Mutating a nanobody against RidA

The target is the bacterial enamine deaminase RidA: MAKRKVIDPGWQWDDKIPLAQAVKVGEVLYISGQIALDPSGALVGADDMKAQSQRVFGNIEAILRMAGGTLENVVKITAYLTDMSRYGEYNEVRGKFLKDHRPASTTVQVLALAFPGLLVEVEAVAHL

The starting nanobody, numbered sequentially rather than by an antibody scheme: EVQLVESGGGLVQAGGSLRLSCVASGITLNEFLNAWYRQPPGNERDWVATILLKHPYYADSVKGRFTVSRDNAKNTLYLQMNSLEPEDTATYYCWDFVNGIWGQGTLVTVSS

The two are predicted to dock like this:
Amino acid sequence: MAKRKVIDPGWQWDDKIPLAQAVKVGEVLYISGQIALDPSGALVGADDMKAQSQRVFGNIEAILRMAGGTLENVVKITAYLTDMSRYGEYNEVRGKFLKDHRPASTTVQVLALAFPGLLVEVEAVAHL
Amino acid sequence: EVQLVESGGGLVQAGGSLRLSCVASGITLNEFLNAWYRQPPGNERDWVATILLKHPYYADSVKGRFTVSRDNAKNTLYLQMNSLEPEDTATYYCWDFVNGIWGQGTLVTVSS
């Protein structure tokens, strides 16, 4: 029976929300949707898709590192954008982080994220 | 009973100030994200201000005139509104994102 383990990055804001930033079950890591908040809870890159995407992938990478993995362990990403016309900016940043790694991917446009000013949210599944 | 109750609205002349309060009862305001929205007469609800933990964010139309704050000891969210304009006339609602609840609203009328 696979044991459930919560991955806690220790950010100042993540204990205010009734969810985990990631959950490991066996060798699979389920990463909650990441938004452009730094560890203090400040929004990084208001109205700046590249800056927000950089923070989002940085958060995913930090969670992976705590779980003993890297972005190469990611098998699936799902990205939620508030404006698909800005996909190129998101994709440029994604390419810098993923390099030659090519996980399965979904990218969709949504009407809104948790609050105004958020442009992108990305969830991921990794196999460690 | 769980609720958010706004107060401090009323009639004020353009250029005036008001301070709105939103008191939570039956529940503690979650300090992750609280917000103020407003609904002008006959229009949709618009975002006004958010306090994300301790970081305030504002709609362009109110930036520099409005200040959002939260007093956790009093379980209260505030909106200080200065330099009020007739376009600020609306019913103002507070929002607690994590608890998923809205207040009932307080009317602000700004006369020219």
């Amino acid at each position: 029976m696979a044991k459930r383990k919560v991955i806690d990055p220790g950010w100042q804001w993540d204990d205010k929300i009734p969810l985990a930033q990631a959950v490991k079950v066996g060798e699979v890591l389920y990463i909650s949707g990441q938004i452009a908040l730094d560890p203090s809870g400040a929004l990084v890159g208001a109205d700046d898709m590249k800056a927000q995407s950089q923070r989002v992938f940085g958060n995913i990478e930090a969670i992976l590192r705590m779980a003993g993995g890297t972005l190469e362990n990611v098998v699936k990403i799902t990205a939620y954008l508030t404006d698909m016309s800005r996909y190129g900016e998101y994709n440029e940043v994604r390419g810098k982080f993923l390099k030659d790694h090519r996980p399965a991917s979904t990218t969709v446009q949504v009407l809104a994220l948790a609050f105004p000013g958020l442009l992108v949210e990305v969830e991921a599944v990794a196999h460690l | 009973e769980v609720q958010l109750v706004e107060s401090g609205g009323g009639l004020v002349q353009a250029g005036g100030s008001l301070r709105l309060s939103c008191v939570a009862s039956g529940i503690t305001l979650n300090e992750f994200l609280n917000a103020w929205y407003r609904q002008p007469p006959g229009n949709e609800r618009d975002w006004v201000a958010t306090i994300l933990l301790k970081h305030p964010y504002y709609a362009d139309s109110v930036k520099g005139r409005f200040t959002v704050s939260r007093d956790n000891a009093k379980n209260t969210l505030y909106l200080q509104m200065n330099s009020l304009e007739p376009e600020d006339t609306a019913t103002y609602y507070c929002w607690d994102f994590v608890n998923g609840i809205w207040g009932q609203g307080t009317l602000v009328t700004v006369s020219s």

All structures and binding effects here are computed predictions that only experiments could confirm.

Q: How does mutating the binder's leucine 53 to tyrosine affect the starting design?

A: The variant probably outperforms it, and becomes the best design so far. Leu53, in the CDR2 loop, touches only the target's Trp13, whereas the larger tyrosine also reaches Gln12 and Lys16. The binder's His55 gains contact with target Gly41 too. The wider contact may help in this setting.

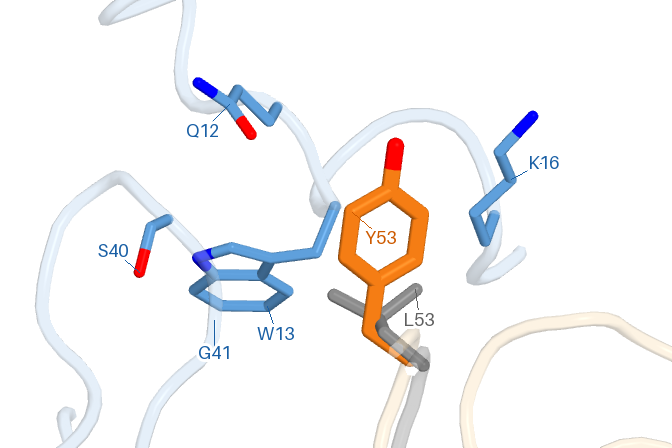
Binder leucine 53 to tyrosine, with the old side chain gray, the new one orange, and target residues including Gln12, Trp13 and Lys16 blue. The close-ups each come from a single predicted structure, whose polar contacts are dashed; the description keeps to bonds found in a majority of the models.

Q: Does mutating the binder's phenylalanine 32 to tyrosine weaken or strengthen binding?

A: It greatly weakens predicted binding, so Phe32 stays. This CDR1 ring lies against the target's Trp13, Lys16, Ile17 and Leu37, but with tyrosine no reliable bound structure emerges. The added hydroxyl may be hard to accommodate on this mostly nonpolar patch.

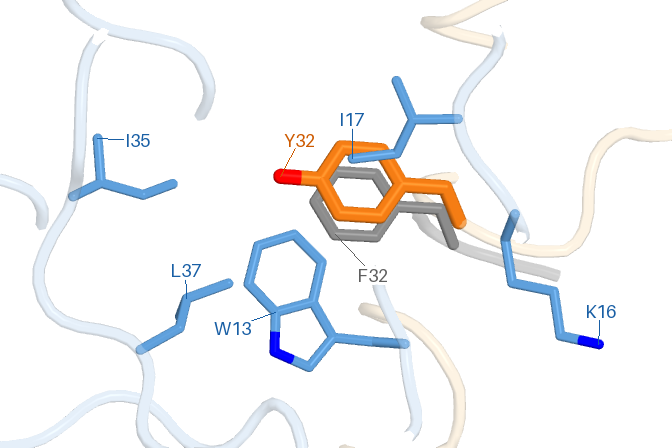
Binder phenylalanine 32 to tyrosine, beside target Trp13, Lys16, Ile17 and Leu37.

Q: Is the binder better or worse with phenylalanine 32 to histidine, histidine 55 to valine, tyrosine 57 to asparagine and phenylalanine 97 to leucine?

A: It is predicted to be far worse, and none is kept. Besides altering Phe32, this step replaces His55 and Tyr57, which hydrogen-bond to the target backbone at Ser40 and Leu43 respectively, and Phe97, which rests on target Ala114. The variant's placement is uncertain, and the step cannot single out a cause.

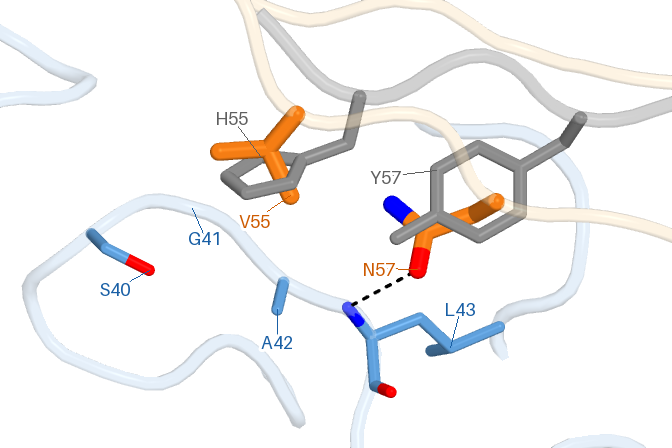
Binder histidine 55 to valine and tyrosine 57 to asparagine, beside target Ser40 through Leu43.

Q: How does a binder with leucine 33 to valine, threonine 50 to isoleucine, leucine 52 to isoleucine and phenylalanine 97 to glutamine compare with the best design so far?

A: It probably outperforms it by a wide margin, and all four mutations carry forward with Tyr53. Thr50 has no consistent contact, but Ile50 meets the target's Phe115 and Pro116. Ile52 keeps target Leu37 and Phe115 and adds Leu43. Val33 and Gln97 retain their predecessors' target partners, Phe115 and Ala114 respectively, and the binder's Trp95 now reaches Phe115 too. A fuller hydrophobic enclosure of that target ring plausibly explains the gain, though no single mutation can be credited.

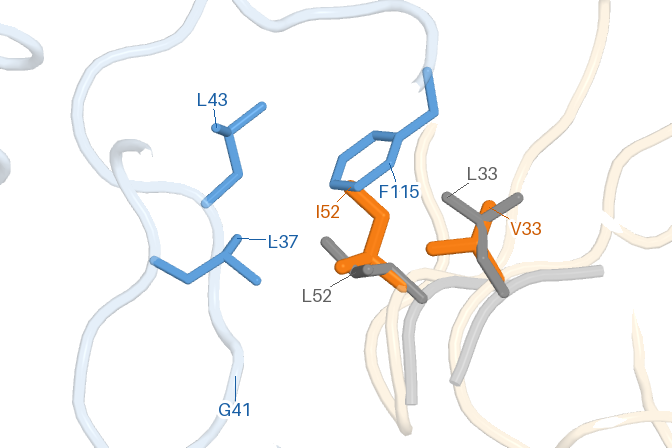
Binder leucine 52 to isoleucine and leucine 33 to valine, beside target Leu37, Leu43 and Phe115.

Q: Do the binder mutations glutamate 31 to tryptophan, valine 33 to tryptophan, isoleucine 50 to tryptophan and histidine 55 to glutamine weaken or strengthen binding?

A: They sharply weaken predicted binding and are dropped. Glu31 supplies the charge for a salt bridge to target Lys16, while Val33 and Ile50 both touch target Phe115. Tryptophans remove that charge and may crowd that ring, and His55 changes too. Without a dependable model of the complex, the cause stays open.

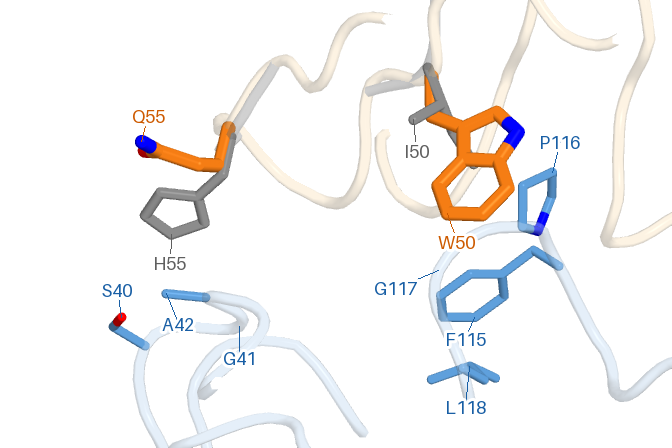
Binder histidine 55 to glutamine and isoleucine 50 to tryptophan, overlaid on the earlier pose near target Ser40, Phe115 and Pro116.

Q: Do asparagine 30 to serine, histidine 55 to tyrosine, valine 98 to leucine and asparagine 99 to arginine make a better or worse binder?

A: A much worse binder is predicted, so they are discarded. Ser30 loses Asn30's hydrogen bond to the target's Lys16 backbone, and Leu98 meets target Ile17 instead of Pro18. Tyr55 still hydrogen-bonds to target Ser40, though no longer to its backbone, and binder Tyr53 trades target Lys16 for Ser40. Position 99 makes no lasting contact either way. Several small disruptions may add up.

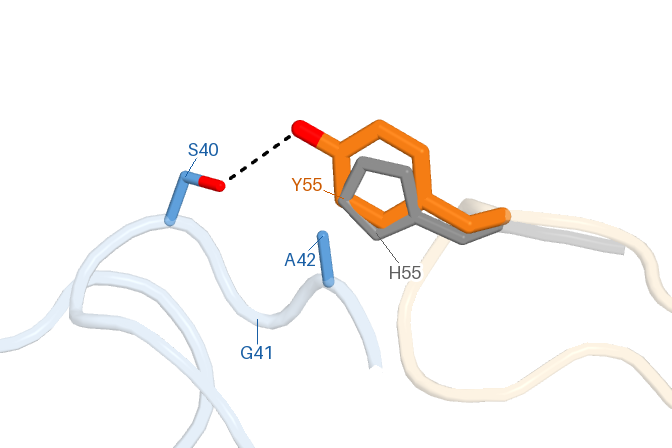
Binder histidine 55 to tyrosine, beside target Ser40, Gly41 and Ala42.

Q: How does valine 98 to alanine affect the binder?

A: It probably underperforms the best design so far, so Val98 stays. In CDR3, valine rests on the target's Pro18, which alanine seems too short to reach. Binder Asn30 and Tyr53 also lose their contacts with target Lys16, suggesting that Val98 helps seat this stretch of the target.

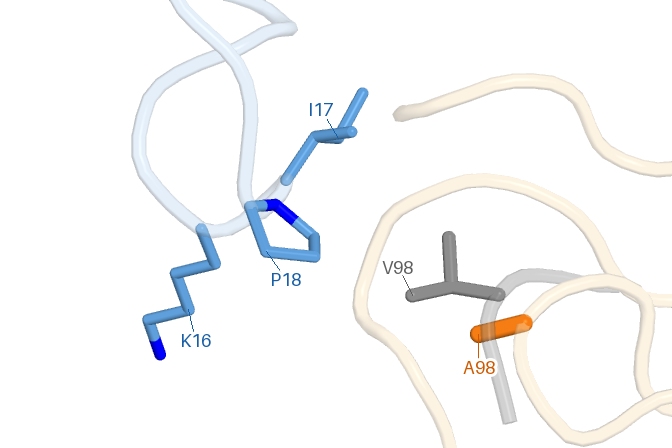
Binder valine 98 to alanine, beside target Lys16, Ile17 and Pro18.

Q: Does mutating the binder's tyrosine 53 to valine weaken or strengthen binding?

A: Neither; predicted binding is about steady, and Tyr53 stays. In this design tyrosine touches the target's Gln12, Trp13 and Lys16 and hydrogen-bonds to the Gln12 backbone. Valine keeps only Trp13, and binder Ile52 loses target Leu43. The contacts do not explain why valine matches tyrosine here when leucine falls short in the starting design.

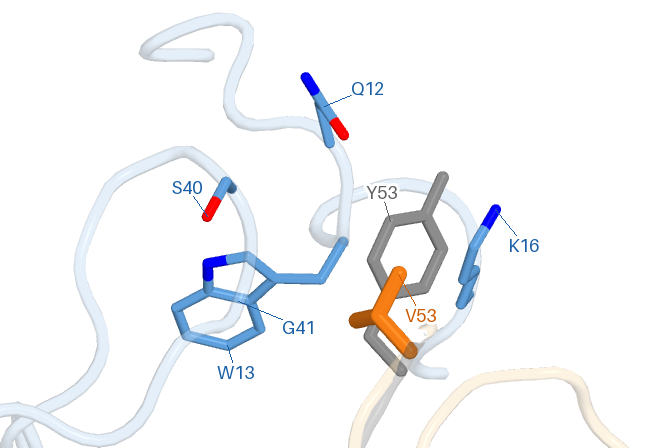
Binder tyrosine 53 to valine, beside target Gln12, Trp13 and Lys16.

Q: Is the binder better or worse with asparagine 30 to tyrosine, phenylalanine 32 to aspartate, tyrosine 57 to leucine and glutamine 97 to tyrosine?

A: It is expected to be far worse, and the set is rejected. Phe32 now sits among the target's Trp13, Ile17, Leu37 and Phe115, where burying a charge would likely be costly. Asn30 and Tyr57, both bonded to the target backbone, are also replaced. No trustworthy complex is obtained, and the effects cannot be separated.

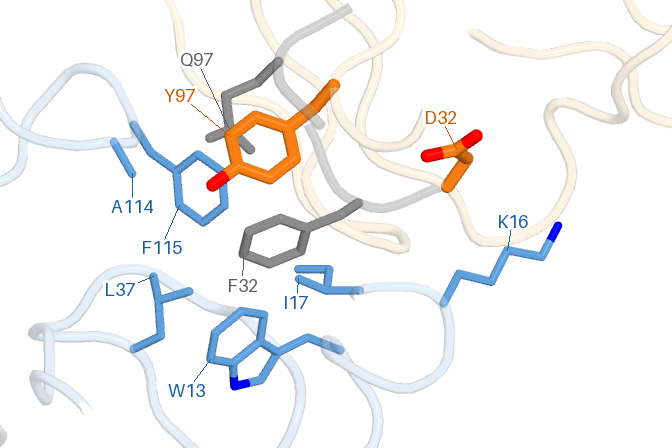
Binder phenylalanine 32 to aspartate and glutamine 97 to tyrosine, beside target Trp13, Ile17, Ala114 and Phe115.

Q: How does a binder with tyrosine 53 to phenylalanine compare with the best design so far?

A: It probably matches it, and tyrosine is retained. The ring still touches the target's Gln12, Trp13 and Lys16, but without the hydroxyl the hydrogen bond to Gln12 disappears. That bond apparently adds little.

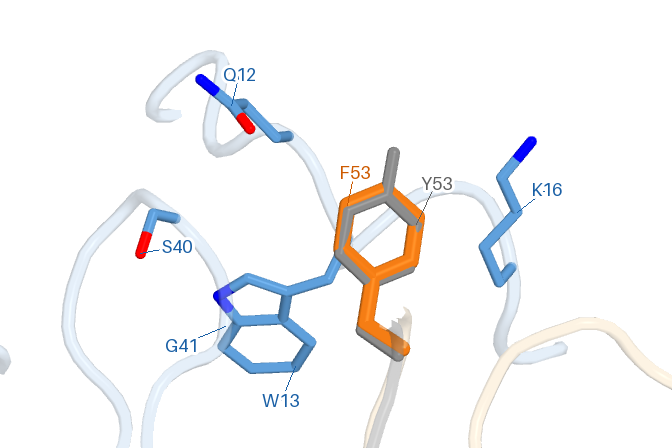
Binder tyrosine 53 to phenylalanine, beside target Gln12, Trp13 and Lys16.

Q: Does mutating the binder's isoleucine 52 to proline weaken or strengthen binding?

A: It severely weakens computed binding, so Ile52 remains. Isoleucine spans the target's Leu37, Leu43 and Phe115, while the proline variant cannot be placed with confidence. Proline has less reach and restricts the backbone, so it may both reduce packing and distort CDR2.

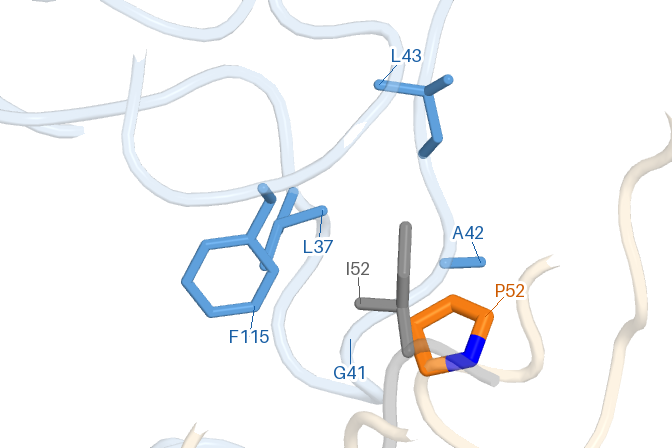
Binder isoleucine 52 to proline, beside target Leu37, Leu43 and Phe115.

Q: Do phenylalanine 32 to glycine, valine 33 to glycine, tyrosine 57 to tryptophan and valine 98 to isoleucine make a better or worse binder?

A: The prediction is a far worse binder, and none carries forward. The glycines remove side chains that touch target Phe115 and may loosen CDR1. The larger residues at 57 and 98 could also fit poorly against target Leu43 and Pro18, but the bound arrangement is too uncertain to tell.

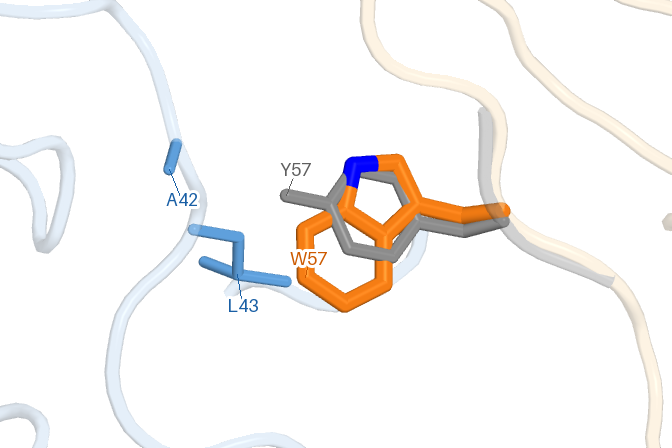
Binder tyrosine 57 to tryptophan, overlaid on the earlier pose near target Ala42 and Leu43.

Q: How does histidine 55 to methionine affect the binder?

A: It probably falls far below the best design so far, so His55 stays. Histidine lies against the target's Gly41 and Ala42 and hydrogen-bonds to the Ser40 backbone. Methionine's flexible side chain cannot donate such a bond, which may be why no clear binding position emerges.

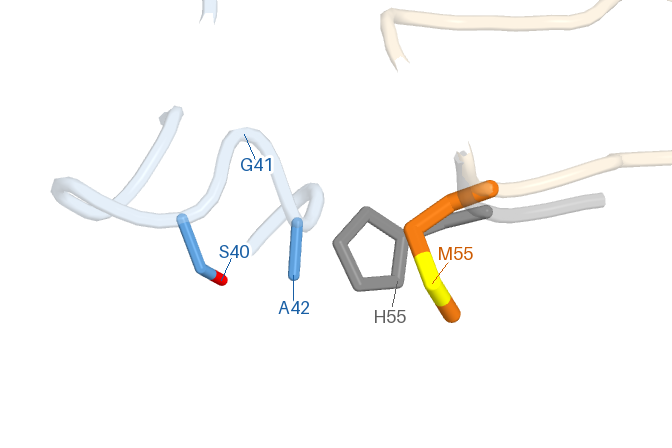
Binder histidine 55 to methionine, beside target Ser40, Gly41 and Ala42.

Q: Does mutating the binder's isoleucine 50 to proline weaken or strengthen binding?

A: It greatly weakens modelled binding and is dropped. Proline keeps the target's Pro116 but loses Phe115. Binder Asn30 and Tyr53 also let go of target Lys16, and Val98 leaves target Pro18. Such scattered losses suggest a shift in how the whole binder sits.

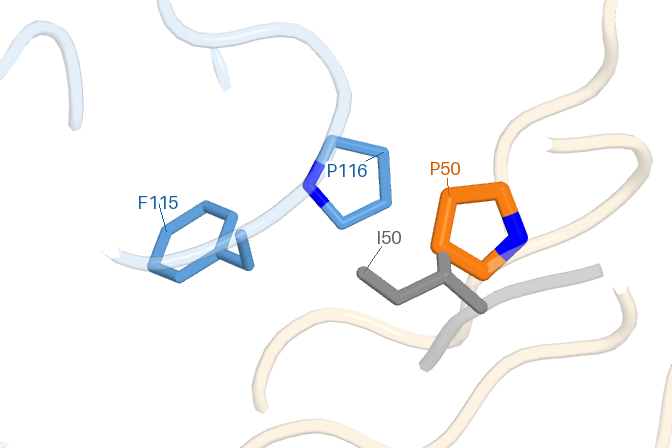
Binder isoleucine 50 to proline, beside target Phe115 and Pro116.

Q: Is the binder better or worse with asparagine 30 to aspartate, phenylalanine 32 to tyrosine, tyrosine 53 to leucine and tyrosine 57 to leucine?

A: It is predicted to be much worse, and nothing is kept. The new side chains at 30, 53 and 57 cannot donate hydrogen bonds to the target backbone, and no convincing complex is found. Tyr32 might be enough to cause the drop, given its earlier result alone.

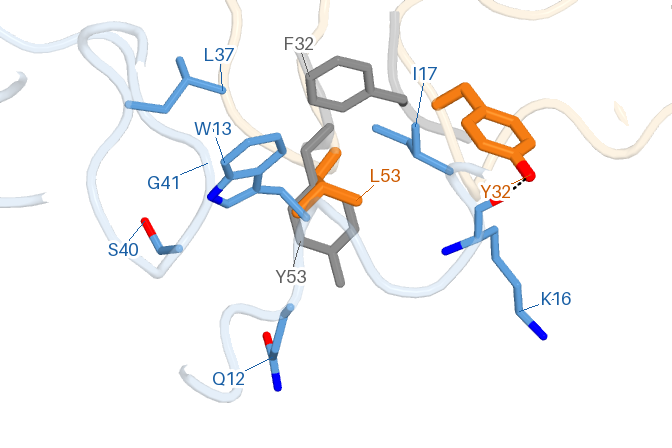
Binder phenylalanine 32 to tyrosine and tyrosine 53 to leucine, beside target Gln12, Trp13, Ile17 and Leu37.

Q: How does a binder with phenylalanine 32 to histidine alone compare with the best design so far?

A: It probably underperforms it badly, so Phe32 remains. Histidine is smaller and more polar, and likely a poor partner for the target's Trp13, Ile17, Leu37 and Phe115. Its own contacts cannot be reliably modelled.

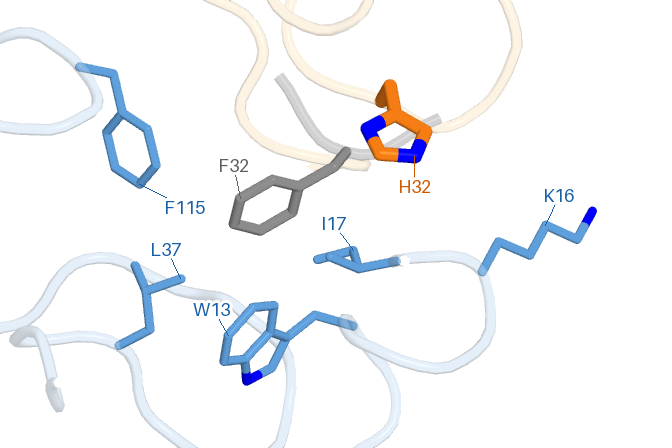
Binder phenylalanine 32 to histidine, beside target Trp13, Ile17, Leu37 and Phe115.

Q: Do the binder mutations asparagine 30 to tyrosine, tyrosine 53 to leucine, tryptophan 95 to arginine and valine 98 to phenylalanine weaken or strengthen binding?

A: They sharply weaken expected binding and are set aside. Arginine puts a charge where Trp95 meets target Phe115, and phenylalanine adds bulk where Val98 meets target Pro18. Either could hurt, as could the other mutations, but the variant's position on the target is unresolved.

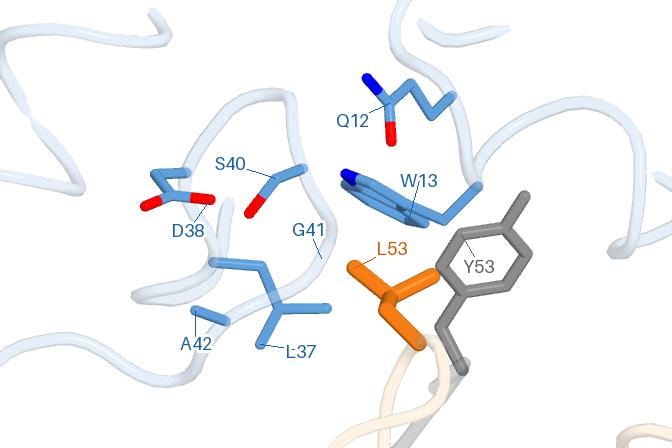
Binder tyrosine 53 to leucine, overlaid on the earlier pose near target Gln12, Trp13 and Leu37.

Q: With Val33, Ile50, Ile52 and Gln97 now present, does phenylalanine 32 to tyrosine make a better or worse binder?

A: Again a far worse binder is predicted, and Phe32 stays. Tyrosine touches the same target residues as phenylalanine, but binder Glu31 loses its salt bridge to target Lys16, Tyr53 leaves that lysine, and Val98 leaves target Pro18. Making room for the hydroxyl may displace these other contacts.

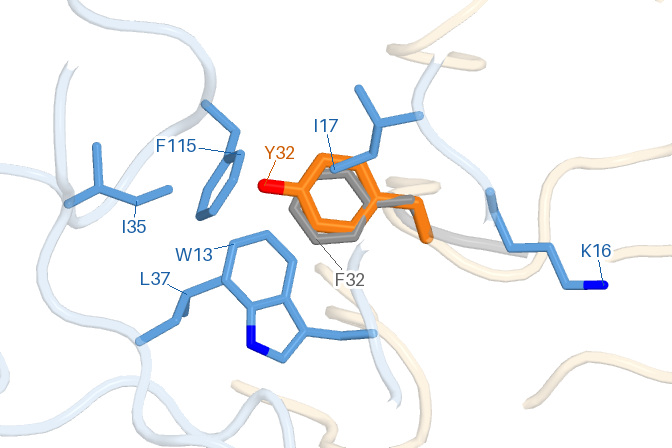
Binder phenylalanine 32 to tyrosine, beside target Trp13, Lys16, Ile17, Leu37 and Phe115.

The best design overall combines leucine 33 to valine, threonine 50 to isoleucine, leucine 52 to isoleucine, leucine 53 to tyrosine and phenylalanine 97 to glutamine. It is predicted to bind far better than the start, with a confidently modelled interface.

Its sequence: EVQLVESGGGLVQAGGSLRLSCVASGITLNEFVNAWYRQPPGNERDWVAIIIYKHPYYADSVKGRFTVSRDNAKNTLYLQMNSLEPEDTATYYCWDQVNGIWGQGTLVTVSS

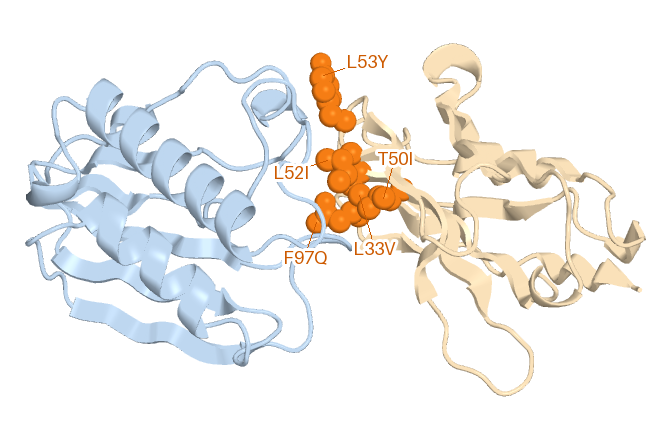
The whole final complex, with the target pale blue, the binder pale orange and the mutated side chains as orange spheres.

For this target, the predictions favor a hydrophobic enclosure of its Phe115, built from the binder's Phe32, Val33, Ile50, Ile52 and Trp95, with Trp47 and Ile50 against target Pro116. Phenylalanine is preferred at 32, and branched aliphatic side chains do well together at 33, 50 and 52. Around this core, the favored design has Val98 on target Pro18, Glu31 paired with target Lys16, and hydrogen bonds from Asn30, His55 and Tyr57 to the target backbone, although positions 30, 31 and 57 are never tested alone. Binder position 53 is more forgiving, accepting tyrosine, phenylalanine or valine. The predictions argue against added polarity at 32, proline at 50 or 52, methionine at 55 and shortening 98 to alanine.